Shaping a minibinder against a Microbacteriaceae SH3 domain-containing protein

The starting design is a helical minibinder of 92 residues that lays its second and third helices against the target, an SH3 domain-containing protein from Microbacteriaceae. All structures and binding effects here are computed, not measured, and may be mistaken.

Target sequence: MRRATLTHTYQSPTGSPLQLRRGDTVHVGSADHPRPGFEFVLTADGHGWVPTRHLTNDRPAAVIRFAYDTTELDATIGDRITVIVDDPHVGQSWCRTPDGREGWLPRDILG

Starting design: MDIVERAEELRREFRRFVDRLEEDDDDEDRRDAERVLDQVEDFAEFVRDIEDERDLGDAVYWLEIIWEMMRDMDVDDILDEIKEFIEDIRSL

Structure prediction before any mutation:
């Protein structure tokens, strides 16, 4: 496992994260600030940002092609973080905090 | 090449690694390995449904993620097999 120190503070979106499974149907919606490489999706359980590759091409209803957890961490500049999975395709890494929380952080703030 | 059989072999090999960790010293390492095993099993299921070139490209993407998840584990032989699998898919 690799350790990194955050170079910036990051505030994740509020809301209920989604644990999406292959075959789930989602609604692709709009968000105030687009995130390149991602689609904003909604279900009865909440909403989140899903990589475009994880979705079929159908709109506004799409189907999940690969399981995806939309959980994002909140983090403060200087925090020590364990990097578990690095995904350069969408610019994010799945990380673990010292107190055991897990979620995505942008790759560009991991020093 | 039989992509389905290669994915099943990857699943079996990694399952054996996870099983060797059963009495391990670190619950975090076992939890991480079990998470990766879930991904490998989902990948093997995805491979059964491959129909076209887009699906093959997605298989490569998923294998790259799985490789990243395993890279710091003691599984160098499996890592080499994943790299070969990726190369073989790209050659189709």
């Amino acid at each position: 496992m690799r350790r990194a120190t955050l170079t910036h503070t990051y505030q994740s979106p509020t809301g209920s994260p989604l644990q999406l499974r292959r075959g789930d149907t989602v609604h692709v919606g709009s968000a105030d600030h687009p995130r390149p490489g991602f689609e904003f999706v909604l279900t009865a359980d909440g909403h989140g940002w899903v990589p475009t590759r994880h979705l079929t091409n159908d709109r506004p209803a799409a189907v999940i092609r690969f399981a995806y957890d939309t959980t994002e961490l909140d983090a403060t500049i200087g925090d020590r973080i364990t990097v578990i999975v690095d995904d350069p395709h969408v610019g994010q890494s799945w990380c673990r905090t010292p107190d055991g929380r897990e979620g995505w952080l942008p790759r560009d703030i991991l020093g | 090449m039989d992509i389905v059989e290669r994915a099943e072999e990857l699943r079996r090999e990694f399952r054996r690694f996870v099983d060797r960790l059963e009495e391990d010293d670190d619950d975090e390492d076992r939890r991480d390995a079990e998470r990766v095993l879930d991904q490998v099993e989902d990948f093997a299921e995805f491979v059964r449904d491959i129909e076209d070139e887009r699906d093959l490209g997605d298989a490569v993407y998923w294998l790259e993620i799985i490789w990243e998840m395993m890279r710091d584990m003691d599984v160098d032989d499996i890592l080499d097999e994943i790299k070969e699998f990726i190369e073989d898919i790209r050659s189709l």

On the binder's helix 2, Glu28 and Asp32 pair with the target's Arg96, Arg35 with its Glu102, and Asp49 with its Arg22. On helix 3, Asp55 and Asp58 meet the target's Arg65. Amid these charges, the binder's Phe46 and Trp62 rest against the target's Phe66. Each variant is built on the best design so far and compared with it. Residues belong to the binder unless identified as the target's.

What does Glu68→Val + Arg71→Gly do? On helix 3, Glu68 grazes the target's Ile84 and Asp86, while Arg71 lies near the like-charged target Arg2.

Result: The variant ranks worse, and no reliable bound arrangement emerges. Valine and glycine both favor helices less than the residues they replace, so either might unsettle helix 3.

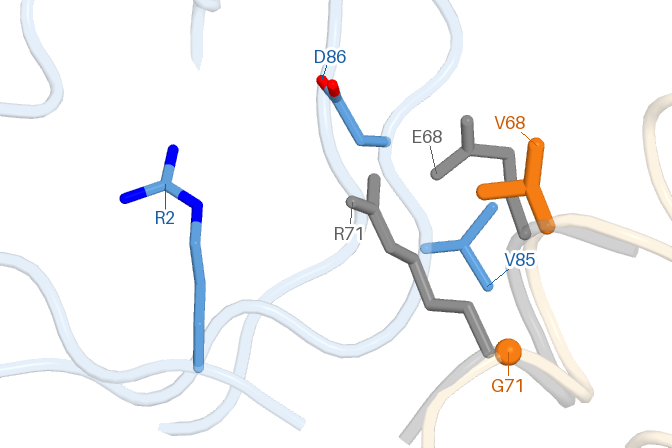
Glu68→Val + Arg71→Gly near target Arg2, Val85 and Asp86, with old side chains gray, new ones orange and target residues blue. These views use one predicted model apiece and draw its polar contacts as dashes; only those that persist from model to model count as bonds in the text.

How does Met69→Val fare, where the helix 3 methionine leans on the target's Val85?

Result: It underperforms in silico, and the binder's placement becomes uncertain. Short, branched valine may be unable to reach the hydrophobic spot that flexible methionine covers.

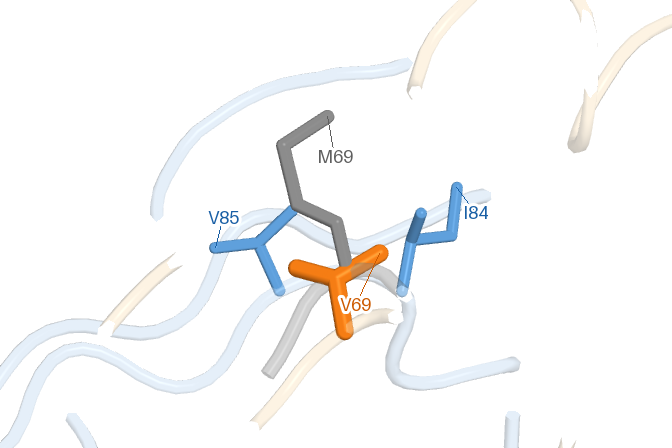
Met69→Val beside target Ile84 and Val85.

What follows from Arg54→Ile + Asp58→Ala on helix 3? Arg54 hydrogen-bonds to the target's Leu55 backbone and touches its Arg65. Asp58 forms salt bridges with target Arg53 and Arg65 and contacts target Phe66.

Result: The pair is predicted to be damaging, leaving no dependable model of the complex. Losing an acid between two target arginines is a plausible cause, though the replacements are not tested separately.

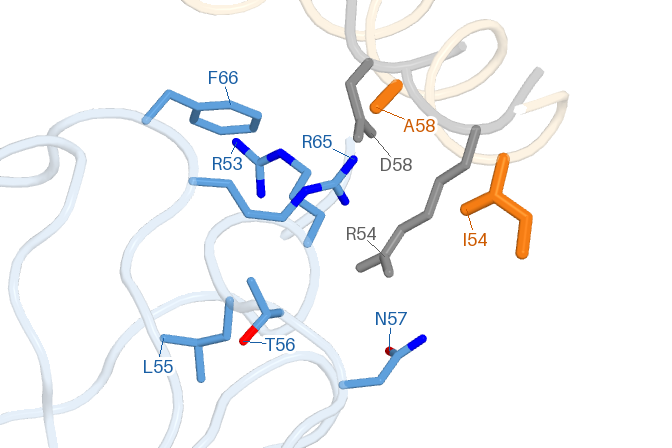
Arg54→Ile + Asp58→Ala near target Arg53, Leu55, Arg65 and Phe66.

And Phe14→Met + Glu28→Asn? Phe14, on helix 1, has no lasting contact with the target, whereas Glu28 forms a salt bridge with its Arg96.

Result: This variant ranks better and becomes the best design so far. Asn28 touches target Arg96 without the bridge, and Met14 stays off the interface. Asp42 gains contact with target Phe66 and a hydrogen bond to the target's Ala67 backbone, while Asp55 loses its salt bridge. The binder may have settled differently, but neither replacement can claim the credit alone.

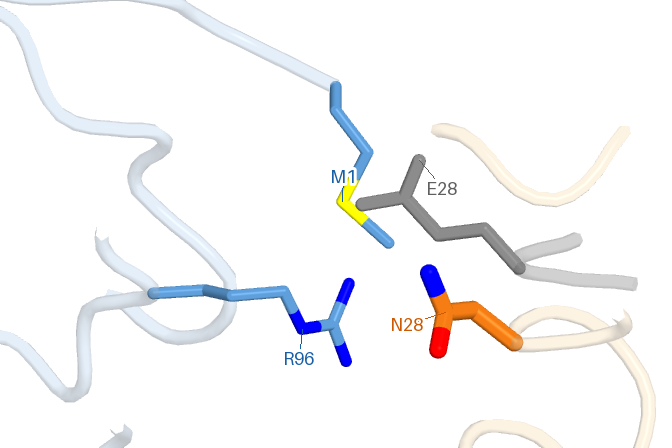
Glu28→Asn with target Met1 and Arg96.

What about Asn28→Gly, removing the side chain that lies against the target's Arg96?

Result: The design ranks worse. Gly28 has no steady hold on the target, and Asp42 loses its contacts with target Arg22, Phe66 and Ala67. Glycine's flexibility may loosen helix 2.

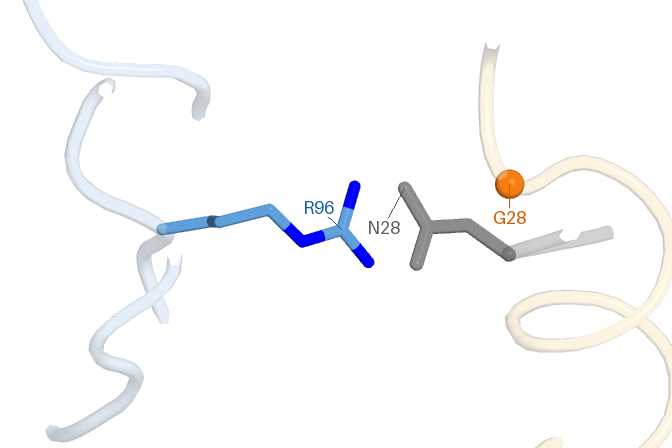
Asn28→Gly beside target Arg96.

What happens with Trp62→Gln, where the helix 3 tryptophan now touches the target's Arg53, His54 and Phe66?

Result: It outperforms the best design so far by a wide margin in silico and takes its place. Gln62 keeps only the contact with target Phe66, while Asp42 gains a hydrogen bond to the target's Arg22 backbone and Phe46 reaches that arginine too. A slimmer, polar side chain probably suits this charged neighborhood and lets helix 2 seat better.

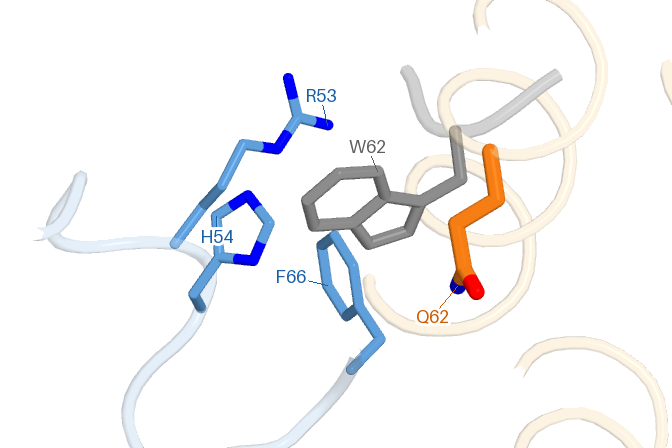
Trp62→Gln among target Arg53, His54 and Phe66.

Does Glu68→Ser matter? Here the glutamate touches the target's Val85 and hydrogen-bonds to its Asp86 backbone.

Result: The replacement is predicted to be tolerated, with no real change in rank, and is not kept. Serine makes the same backbone hydrogen bond, suggesting that a long side chain is unnecessary.

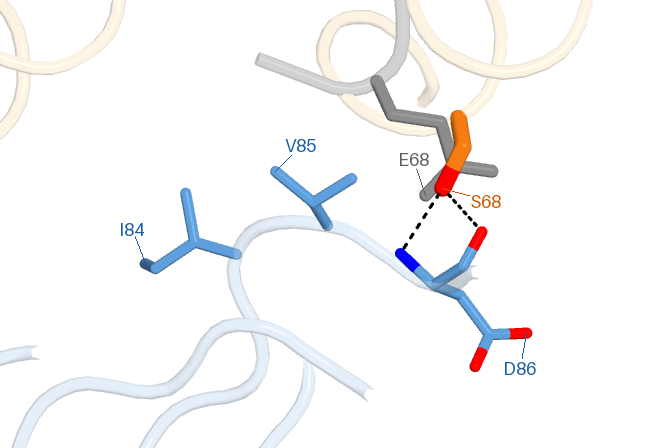
Glu68→Ser near target Ile84, Val85 and Asp86.

How does Tyr61→Glu turn out? This helix 3 tyrosine contacts the target's Arg53, Phe66, Asp87 and His89, hydrogen-bonding to Asp87.

Result: It is predicted to be advantageous and is carried forward. Glu61 forms a salt bridge with target Arg53 and still touches target His89, while Gln39 gains a hydrogen bond to the target's Ala67 backbone. Matching the arginine's charge appears to be worth more than the ring's broader contact.

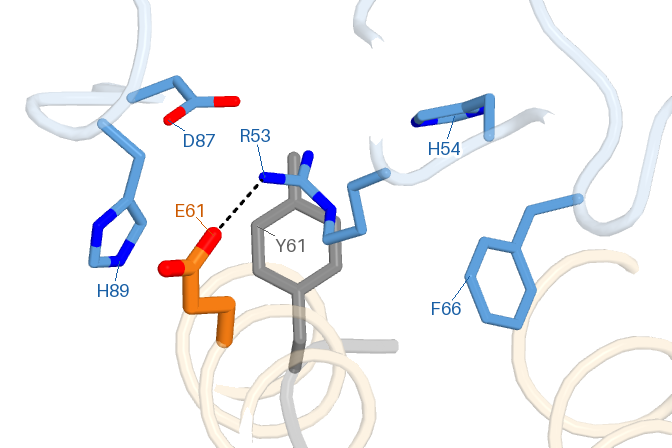
Tyr61→Glu among target Arg53, Phe66, Asp87 and His89.

What does Phe46→Tyr do to the helix 2 ring that rests on the target's Arg65 and Phe66?

Result: The variant ranks far worse. Tyr46 keeps both contacts and even adds a hydrogen bond to target Arg65, so the contacts do not explain the drop. The hydroxyl may be costly to fit or bury here.

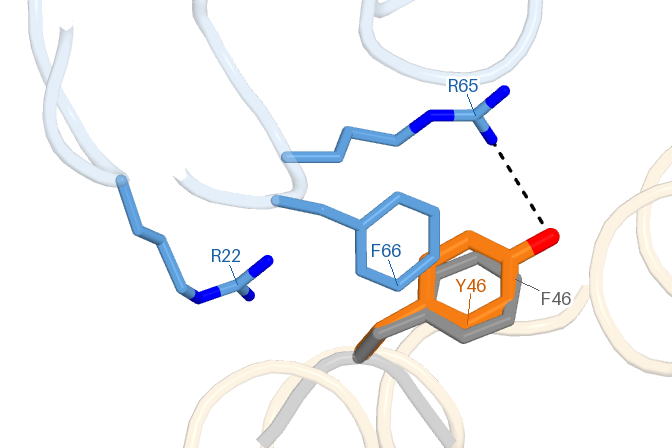
Phe46→Tyr near target Arg22, Arg65 and Phe66.

What comes of Asn28→Asp + Asp42→Ser on helix 2? Asn28 touches the target's Arg96, and Asp42 lies against its Arg22 and Phe66 while hydrogen-bonding to its Ala67 backbone.

Result: Together they underperform badly in silico. Both new residues only skim the target, and the backbone hydrogen bond disappears. Serine may be too short to stand in for Asp42, although Asp28 could share the blame.

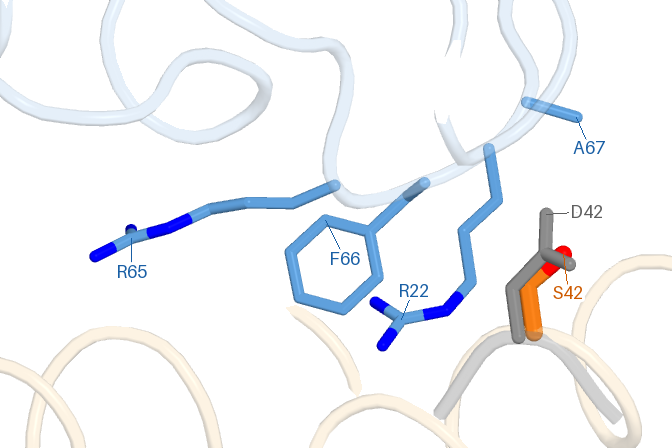
Asp42→Ser near target Arg22, Arg65, Phe66 and Ala67.

And Ile65→Val + Glu68→Ser on helix 3? Ile65 touches the target's Asp87, and Glu68 now pairs with its Arg2.

Result: This combination ranks better and becomes the best design so far. Val65 keeps the contact with target Asp87, and Ser68 nestles against target Asp86, hydrogen-bonding to its backbone. Arg71 gains a salt bridge to that aspartate, and Asp72 a hydrogen bond to the target's Arg2 backbone. Smaller side chains may let the helix approach more closely. Ser68 alone was neutral in an earlier design, so the gain could reflect Val65, the pairing or the changed surroundings.

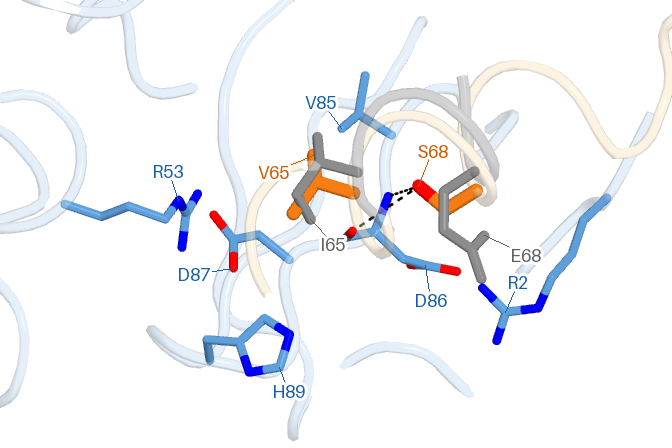
Ile65→Val + Glu68→Ser near target Arg2, Val85, Asp86 and Asp87.

What is the effect of Phe46→Trp + Val65→Tyr? Phe46 sits against the target's Arg65 and Phe66, and Val65 against its Asp87.

Result: The variant underperforms in silico. Trp46 keeps the same partners, and Tyr65 additionally reaches target Arg53, Val85 and Trp104. However, Glu61 loses its salt bridge and Asp72 its backbone hydrogen bond. Either larger ring could be displacing these polar contacts.

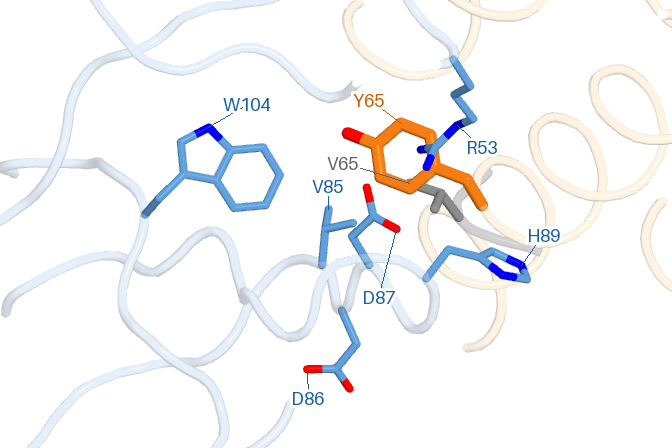
Val65→Tyr among target Arg53, Val85, Asp87 and Trp104.

Does Leu79→Lys make a difference, at a helix 4 position with no persistent target contact?

Result: The rank is essentially unchanged, and Leu79 stays. Lysine does not engage the target either, which probably explains the indifference.

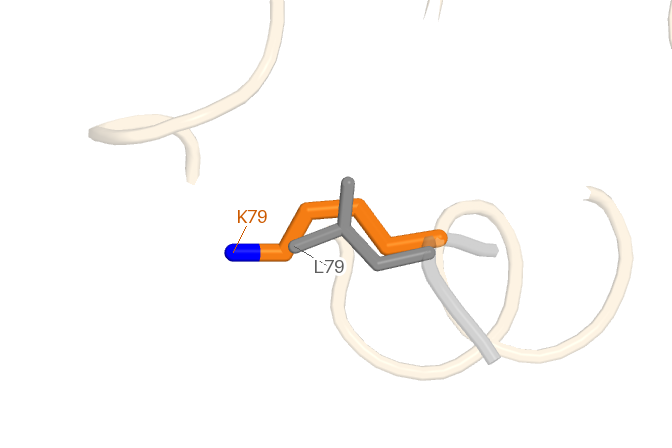
Leu79→Lys, with no target residue near enough to show.

How about Phe46→Leu + Glu61→Tyr? Phe46 contacts the target's Arg65 and Phe66, while Glu61 bridges to its Arg53 and touches its His89.

Result: The pair is predicted to be severely damaging. Leu46 reaches only target Phe66. Tyr61 touches both of the glutamate's partners but cannot form a salt bridge, and Asp49 loses its own bridge to target Arg22. The earlier comparison at position 61 suggests tyrosine contributes to the loss, while leucine's share is unknown.

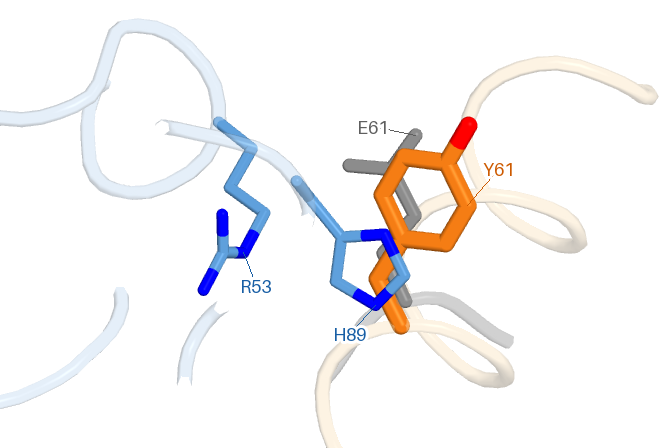
Glu61→Tyr beside target Arg53 and His89.

What happens on reversing a charge with Arg71→Glu? The arginine pairs with the target's Asp86 but also lies near its Arg2.

Result: It ranks about the same and is not adopted. Glu71 makes no lasting target contact. The lost attraction and relieved repulsion may roughly cancel.

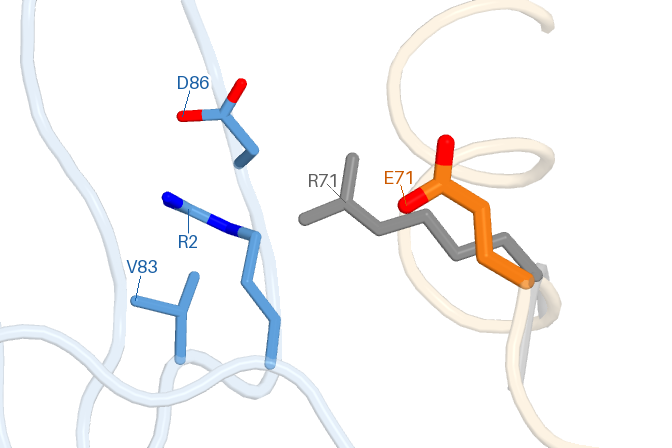
Arg71→Glu near target Arg2, Val83 and Asp86.

What about Glu81→Leu, on helix 4 and clear of the target?

Result: The replacement is predicted to be tolerated without benefit, so Glu81 remains. Leucine likewise finds no partner on the target.

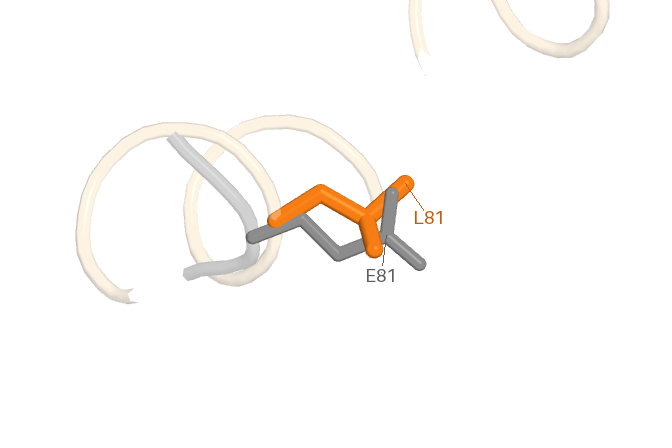
Glu81→Leu, with no target residue within drawing distance.

How does Arg20→Glu fare, where the helix 1 arginine has no steady partner on the target?

Result: It performs on a par with the best design so far in silico and is set aside. Glu20 also stays out of contact, so this charge seems to matter little.

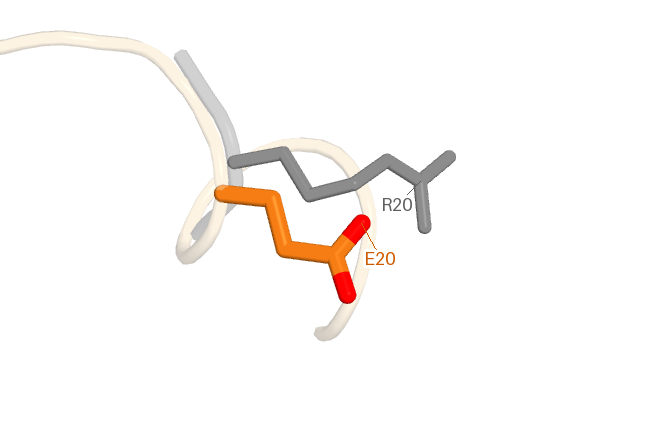
Arg20→Glu, with no target residue close enough to appear.

What does Asp49→Glu + Ser91→Ala bring? Asp49 forms a salt bridge with the target's Arg22, while Ser91 on helix 4 is off the interface.

Result: The ranking holds level, and neither is kept. Glu49 preserves the bridge and Ala91 makes no steady contact, suggesting that charge matters more than length at position 49.

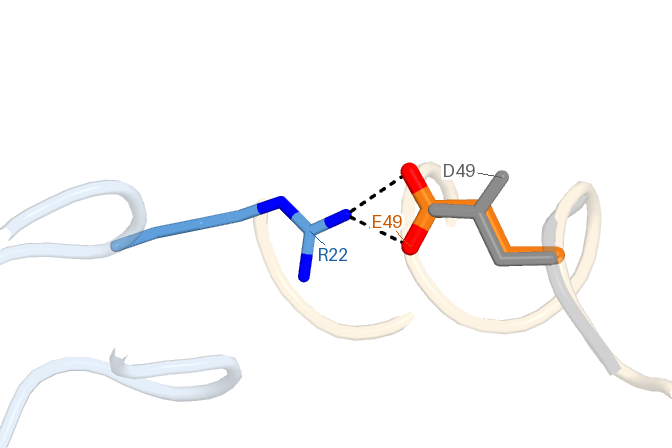
Asp49→Glu beside target Arg22.

And Asp24→Ser + Met70→Leu? Neither Asp24, in a loop, nor Met70, on helix 3, regularly touches the target.

Result: The pair is predicted to be neutral and is not carried forward. Both new residues remain outside the interface, likely leaving it undisturbed.

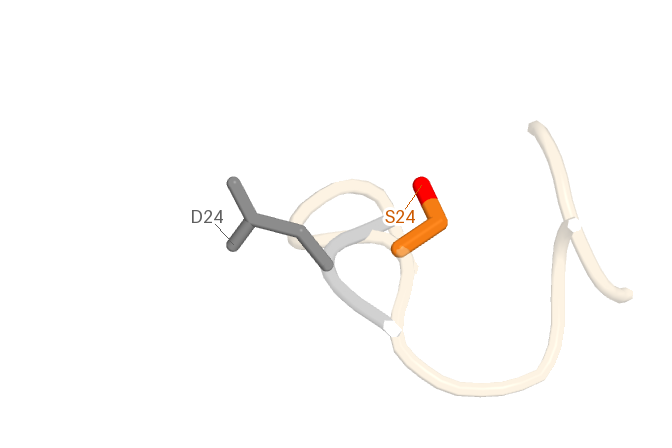
Asp24→Ser, with no target residue nearby to draw.

The best design overall carries Phe14→Met + Glu28→Asn + Tyr61→Glu + Trp62→Gln + Ile65→Val + Glu68→Ser. It ranks far better than the start, and its interface is predicted with confidence.

Final design: MDIVERAEELRREMRRFVDRLEEDDDDNDRRDAERVLDQVEDFAEFVRDIEDERDLGDAVEQLEVIWSMMRDMDVDDILDEIKEFIEDIRSL

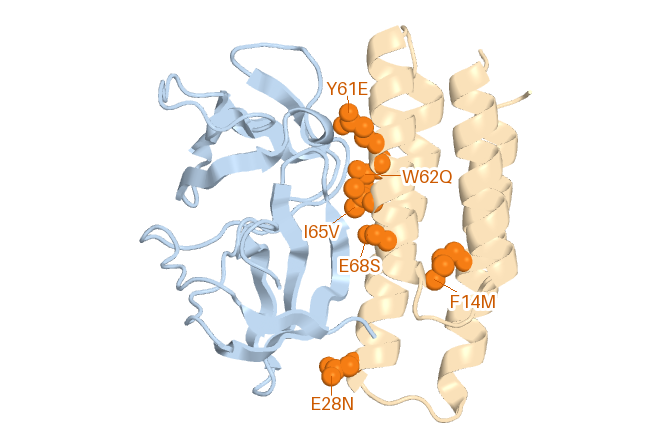
The whole final complex, with the target pale blue, the binder pale orange and side chains that differ from the start as orange spheres.

For this target, the predictions favor acids facing its arginines: Glu61 for target Arg53, Asp55 and Asp58 for target Arg65, Asp32 for target Arg96, and either acid at position 49 for target Arg22. Around the target's Phe66, they favor Phe46, a slim, polar Gln62, and Asp42, which also hydrogen-bonds to the target's Ala67 backbone. Along the target's Val85 to Asp87, they favor compact Val65 and Ser68 together, followed by the longer, hydrophobic Met69.

The predictions argue against aromatic rings at positions 61 and 62, glycine at 28, valine at 69, and departures from phenylalanine at 46, although only tyrosine is tested there alone. Modelled fit and charge matching appear to count for more than extra contacts, and replacements made solely away from the interface bring no predicted gain.